# Shaping a nanobody against L-rhamnose mutarotase

A lone tryptophan on a helix was the most distinctive residue of this site on L-rhamnose mutarotase, an enzyme from the Terrabacteria group. Around it lay small hydrophobic side chains, prolines and several acidic residues.

Target sequence: MQRILSRTRLRAGREHEYDQTHATIPPELAERLRGAGVANWSIWRDGQDLVHLIEVEDYRAMRRSLADDPVNAAWQDVINPLLEADDDYSGNDDGVPLVWTLEGQA

Starting nanobody: EVQLVESGGGVVQPGGSLRLSCAASGFTVSSGAMAWYRQAAGIERELIASIFPNGYLSYVDSVKGRFTISRDNSENTMYLQMNSLRAEDTGLYYCARYGGRGDRRIYWGQGTLVTVSS

A model of the two together, with the target as the first chain:
Amino acid sequence: MQRILSRTRLRAGREHEYDQTHATIPPELAERLRGAGVANWSIWRDGQDLVHLIEVEDYRAMRRSLADDPVNAAWQDVINPLLEADDDYSGNDDGVPLVWTLEGQA
Amino acid sequence: EVQLVESGGGVVQPGGSLRLSCAASGFTVSSGAMAWYRQAAGIERELIASIFPNGYLSYVDSVKGRFTISRDNSENTMYLQMNSLRAEDTGLYYCARYGGRGDRRIYWGQGTLVTVSS
């Protein structure tokens, strides 16, 4: 199980619309995420900055499997216009590097 | 060419009903995600309801149970049935179509005015 931190950024003035739009996601998309090995996905918003915490079996594989998924694509068509740049489904990184955890220290 | 034309707005008393229509051309209403937005005077346009290609529907809390979004493929039209209207529902109602693969734009209609007053 990997714990991945990722960042996306909203276009200015889109913060309220994002909160409303992403308050829920289509249940079928949630099922596709779980089927791709996602145990949990949380999003915090600080102004225009979005911080994602993703608990997933294999982050790169999950991103690649969802890149062409029709249910995810329809959702991204709604979300991406709110973002400065589209979310990256290439599967070519491991998110923001982890420096330290309390639980990792004996 | 994507075009959206709203109709069905008007003046109604509190507790009344209206049905809004969004006639679409240049695309099929079931081919992408679509939505209704509303804009009250001096306020930013707000999302109120969405319909997705797979049939999933989403509503903001303030309209849940009162508004119903739907589409009719044979008429190539999206609808918003608005029941139990309140004064705070007054505003300009827009239909929207989200672009698609590689198109980050949102396509808007001209808007139709709904006034709820006694």

All structures and binding changes here were computed, not measured at the bench. Numbering runs sequentially along each chain rather than by an antibody scheme. Each step began from the best design so far, called the parent sequence.

## 1. A to V at position 33

The binder's A33, in CDR1, only grazed target V78. When valine went in, predicted affinity rose. V33 packed against target A74 and V78, probably filling a small hydrophobic gap, and was carried forward.

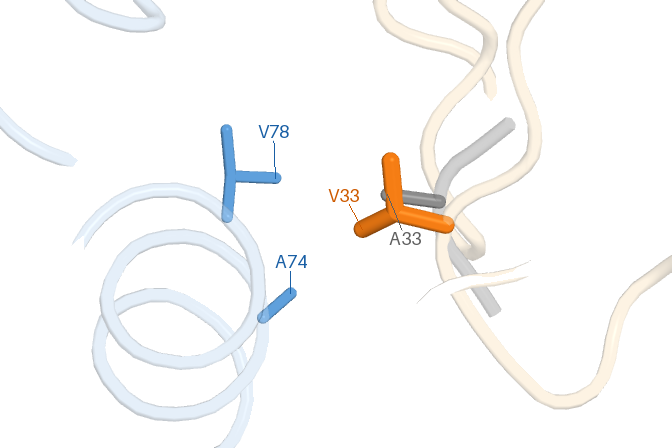
A to V at position 33 near target A74 and V78, with the old side chain gray, the new one orange and target residues blue. Each close-up shows one of several predicted models, with close polar atoms joined by dashes; the text counts only contacts that most of the models share.

## 2. F to V at position 52, Y to N at position 98

F52 in CDR2 touched target P26, A74, W75 and V78, while Y98 in CDR3 lay against target D77 and V78. This variant seemed, in the prediction, to bind far less strongly than the parent sequence. It could not be placed reliably on the target. Losing two rings probably removed too much packing, though neither substitution was isolated here.

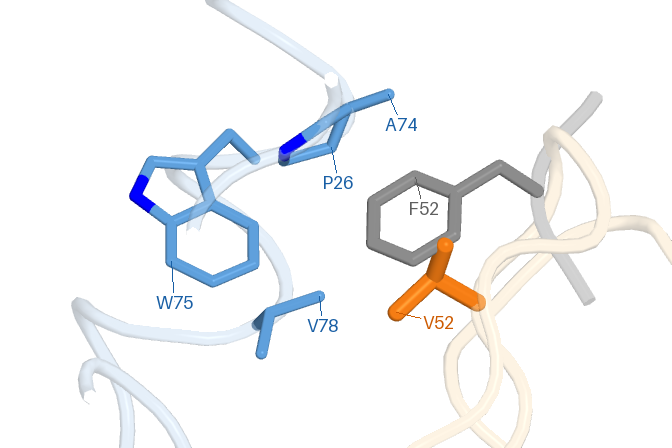
F to V at position 52, with target P26, A74, W75 and V78.

## 3. Y to V at position 98, G to H at position 99

In CDR3, Y98 covered target D77 and V78, and G99 brushed D77. The computed affinity came back sharply down. No dependable bound structure emerged to show which substitution was responsible.

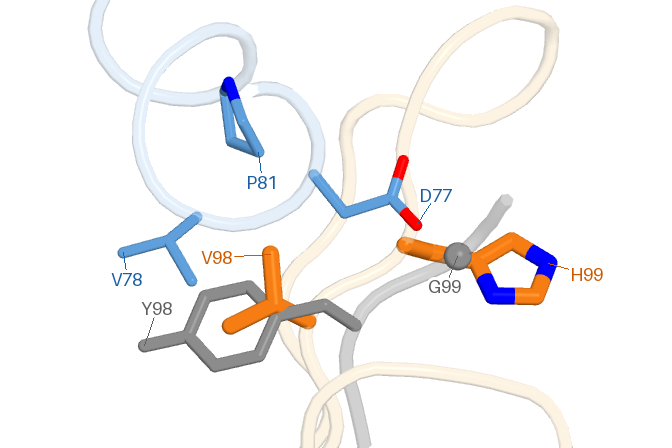
Y to V at position 98 and G to H at 99, with target D77, V78 and P81.

## 4. Y to R at position 56

Y56 in CDR2 rested on target P26 and P27. As for arginine, the binder ended up with far worse predicted binding. Its placement was uncertain, but prolines pack well against aromatic faces, which a flexible, charged chain probably imitated poorly.

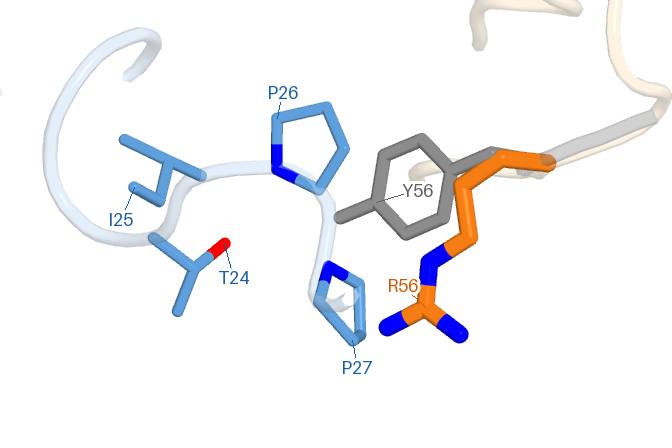
Y to R at position 56, laid onto the earlier design's pose, with target T24, I25, P26 and P27.

## 5. N to F at position 54

Consider phenylalanine in place of CDR2's N54, which hydrogen-bonded to target E28. Relative to the parent sequence, predicted affinity was greatly raised. F54 packed against target P26, E28 and V71, while binder F52 gave up P26. Covering this largely nonpolar patch apparently outweighed the hydrogen bond, and F54 was kept.

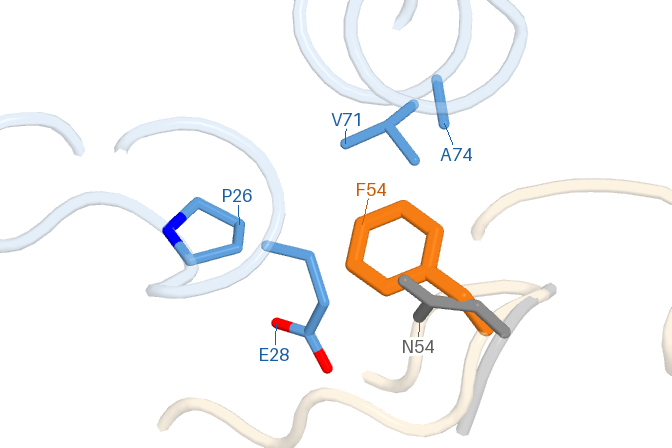
N to F at position 54, with target P26, E28, V71 and A74.

## 6. F to Y at position 54

F54 sat against target P26, E28 and V71. When tyrosine replaced it, predicted affinity fell steeply. Y54 kept E28 and V71, but the P26 contact passed back to binder F52. The added hydroxyl may have been awkward to bury, shifting the ring off the proline.

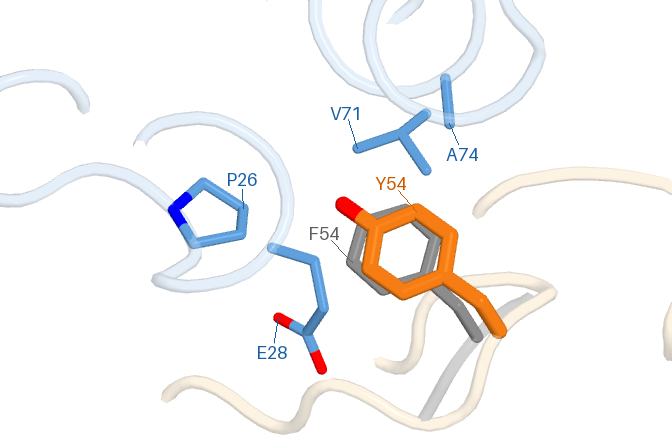
F to Y at position 54, with target P26, E28, V71 and A74.

## 7. Y to F at position 56

This substitution removed the hydroxyl from the ring lying on target P26 and P27. The variant seemed to bind about as strongly as the parent sequence in the prediction. F56 held both prolines, suggesting that the ring was what mattered. The parent sequence retained Y56.

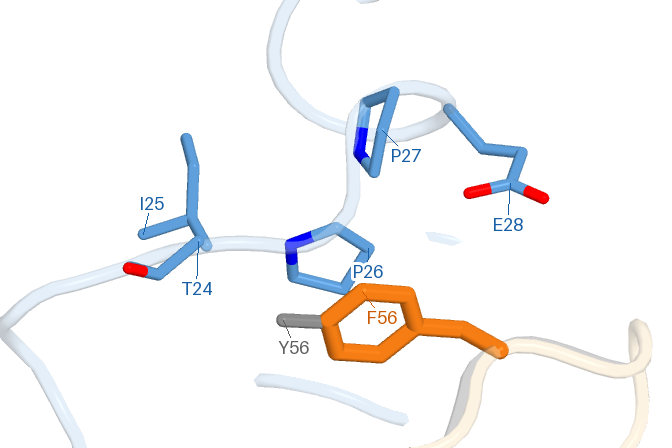
Y to F at position 56, with target T24 through E28.

## 8. R to G at position 101

R101 in CDR3 formed a salt bridge with target D68. With glycine, computed affinity came back essentially flat. G101 merely skimmed target D77, so the bridge was probably worth little, as is common for ion pairs exposed to water. R101 stayed.

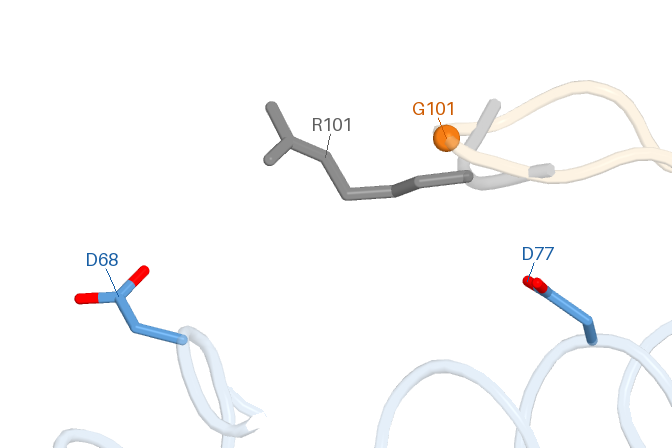
R to G at position 101, with target D68 and D77.

## 9. V to I at position 33, G to I at position 99

V33 nestled against target A74 and V78, and G99 just reached target D77. As for the double isoleucine variant, predicted binding ended up far worse. There was no trustworthy complex to inspect, although crowding at either position was plausible.

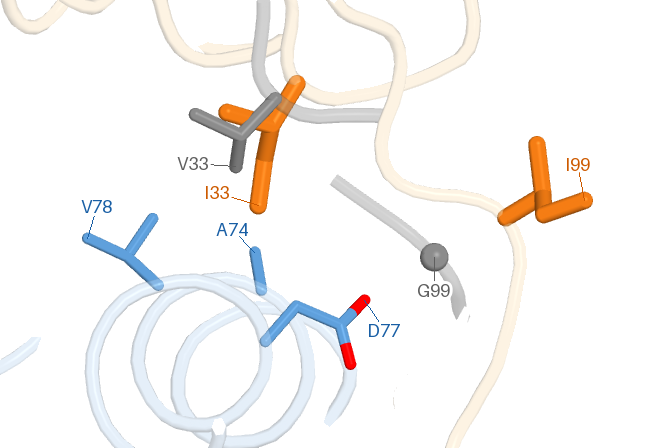
V to I at position 33 and G to I at 99, with target A74, D77 and V78.

## 10. Y to A at position 98, G to V at position 99

Consider shrinking Y98, which touched target D77 and V78, while enlarging G99 beside D77. Modelled affinity was lowered relative to the parent sequence. A98 kept only D77, which V99 hardly touched, so valine apparently did not replace the ring's packing. Binder Y37 also lost its hydrogen bond to target E17.

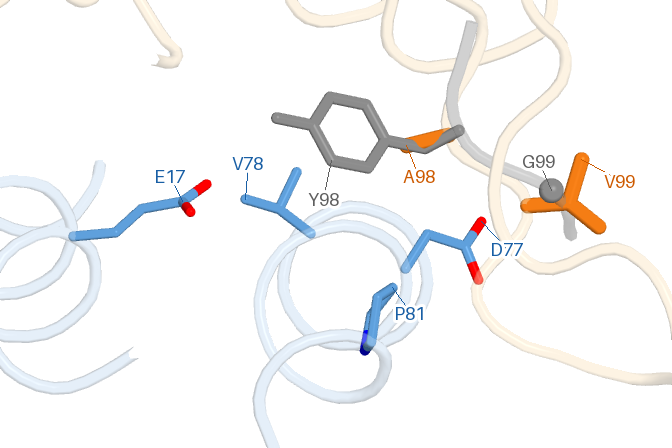
Y to A at position 98 and G to V at 99, with target E17, D77, V78 and P81.

## 11. R to Y at position 104

R104 in CDR3 hydrogen-bonded to the target backbone at N80 and L83, touched A85 and formed a salt bridge with D86, but sat near the target's like-charged R11. When tyrosine went in, predicted affinity held. Y104 lay against target D77, N80, P81 and D86. New packing and relief from repulsion may have offset the lost polar bonds. The substitution was not adopted.

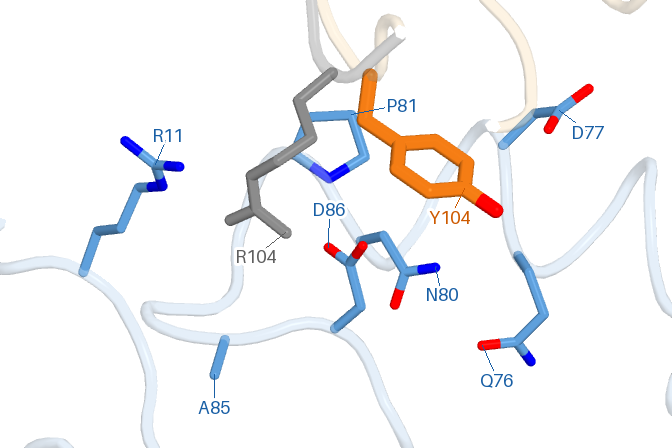
R to Y at position 104, with target residues including R11, N80, P81 and D86.

## 12. Y to R at position 98

Here Y98, the ring on target D77 and V78, was changed alone. The variant seemed to bind far more weakly in the prediction. R98 made only glancing contact with target E17, D77, V78 and P81. Nearby acids apparently did not make a positive charge a good trade for close packing.

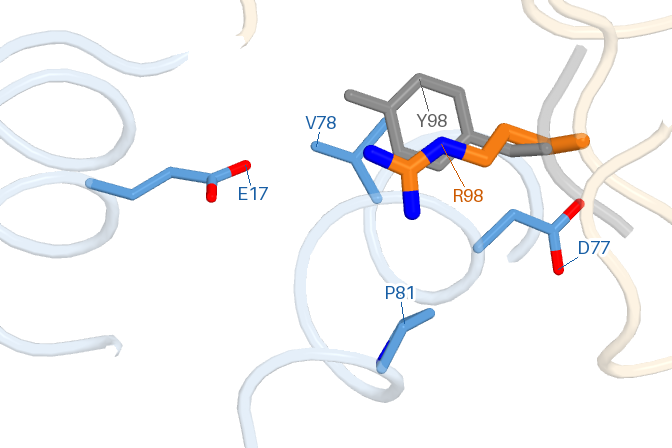
Y to R at position 98, with target E17, D77, V78 and P81.

## 13. Y to E at position 98

Glutamate replaced the same ring over target D77 and V78. Computed affinity came back down. E98 kept D77 but lost V78, and binder Y37 lost its bond to target E17. A new salt bridge from binder R105 to target D86 did not make up the difference. Since both charges fared poorly, missing hydrophobic packing was the likelier shared cause.

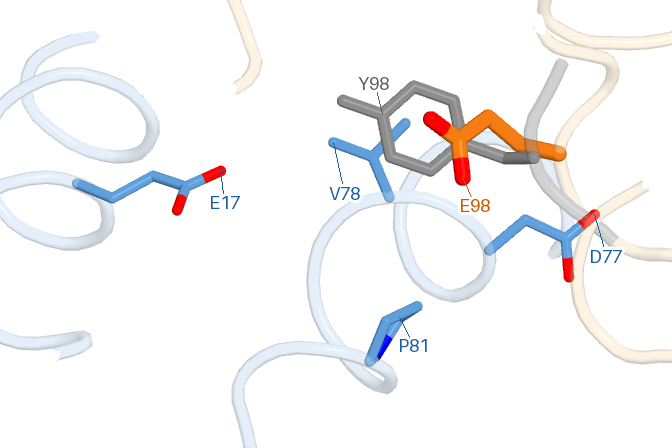
Y to E at position 98, with target E17, D77, V78 and P81.

## 14. F to L at position 52

F52 spanned target A74, W75 and V78. As for leucine, the binder ended up far worse in predicted binding. L52 reached A74 and W75 but not V78, and the bond from binder Y37 to target E17 disappeared. Hydrophobicity without the ring's breadth was probably insufficient.

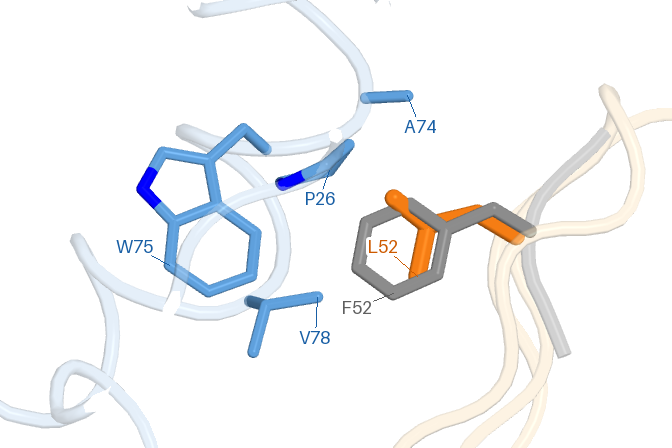
F to L at position 52, with target P26, A74, W75 and V78.

## 15. F to I at position 52

Consider isoleucine replacing that same ring on target A74, W75 and V78. Predicted affinity was greatly lowered relative to the parent sequence. No reliable binding geometry emerged, but the result fitted a preference for a flat aromatic beside the tryptophan.

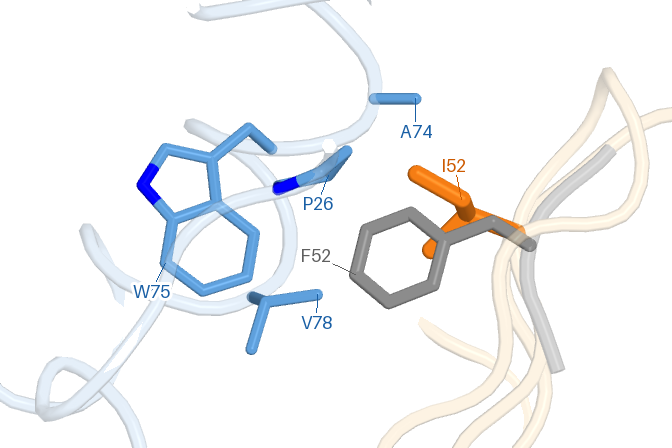
F to I at position 52, with target P26, A74, W75 and V78.

## 16. Y to M at position 56

Y56 covered target P26 and P27. When methionine took its place, predicted affinity dropped sharply. M56 left P27 and touched target P26, E28 and V71, while binder F54 lost P26 and E28. The flexible chain may have intruded on its neighbor's patch.

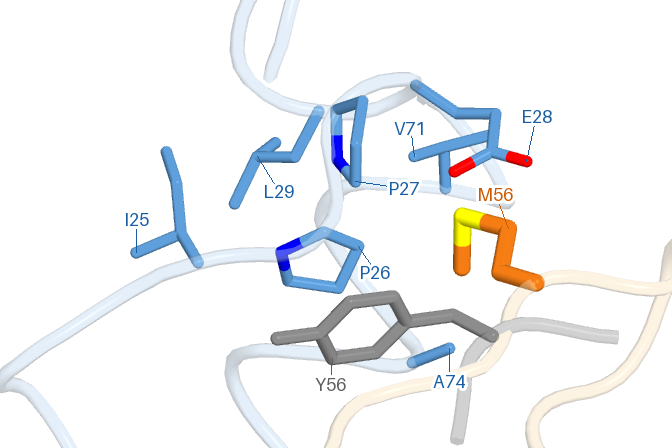
Y to M at position 56, with target residues including P26, P27, E28 and V71.

## 17. Y to N at position 98, G to R at position 99

Y98 leaned on target D77 and V78, with G99 at the edge of D77. In the prediction, this variant seemed to bind far less strongly than the parent sequence. N98 retained only D77, and R99 grazed it without forming a salt bridge. Losing V78, along with the bond from binder Y37 to target E17, probably contributed.

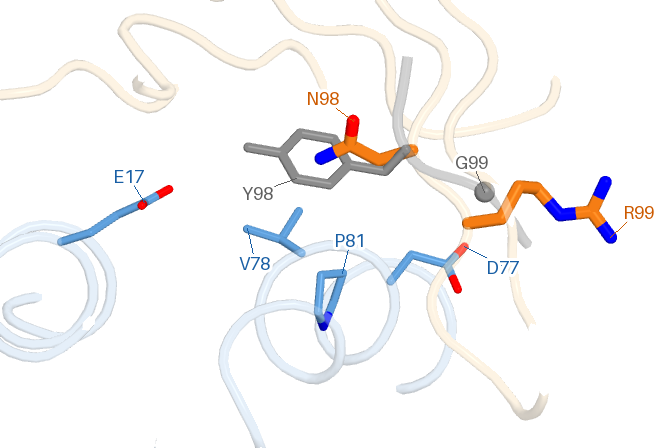
Y to N at position 98 and G to R at 99, with target E17, D77, V78 and P81.

## 18. G to Y at position 32, G to Q at position 100

G32 in CDR1 had no consistent target contact, and G100 in CDR3 lightly touched target D77. Computed affinity came back up, and both substitutions were kept. Q100 packed against D77, binder Y98 now held only target V78, and Y32 still made no steady contact. The new packing or stiffer loops might have helped, but neither substitution could be credited alone.

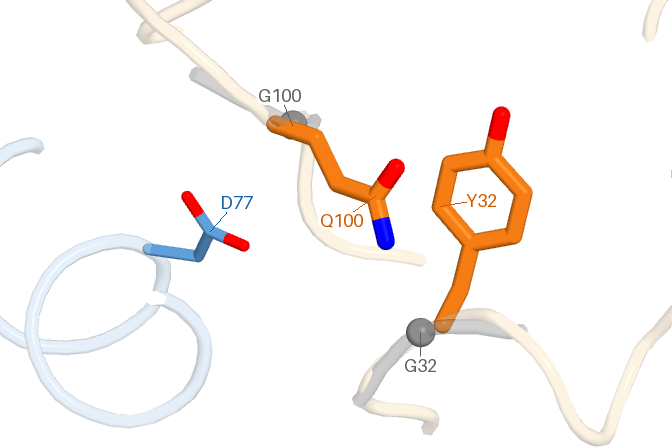
G to Q at position 100 and G to Y at 32, with target D77.

## What this target wants from a binder

The best design came from step 18 and was predicted to bind far better than the start, with a confidently modelled interface. It carried the new residues Y32, V33, F54 and Q100.

Final sequence: EVQLVESGGGVVQPGGSLRLSCAASGFTVSSYVMAWYRQAAGIERELIASIFPFGYLSYVDSVKGRFTISRDNSENTMYLQMNSLRAEDTGLYYCARYGQRGDRRIYWGQGTLVTVSS

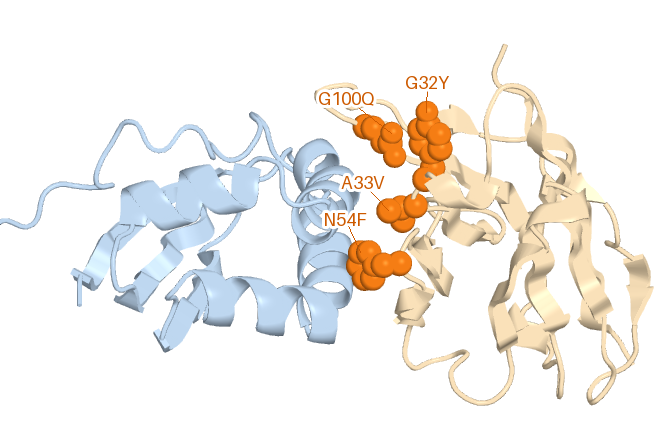
The final complex, target pale blue and binder pale orange, with side chains that differ from the start as orange spheres.

The predictions favored four aromatic residues on the binder: F52 against target A74, W75 and V78; F54 against P26, E28 and V71; tyrosine or phenylalanine at 56 over P26 and P27; and Y98 on V78. They also favored valine over alanine at 33, and Y32 with Q100 as a pair. Binder positions 101 and 104 each tolerated the one substitution tried, despite losing a salt bridge.

The predictions argued against aliphatic replacements at 52, an added hydroxyl at 54, flexible chains at 56 and either charge at 98. Larger residues at 99 always accompanied a loss but were never tested alone, which left glycine as the cautious choice. Although the site was rich in acidic residues, modelled binding appeared to depend most on rings fitting its nonpolar patches.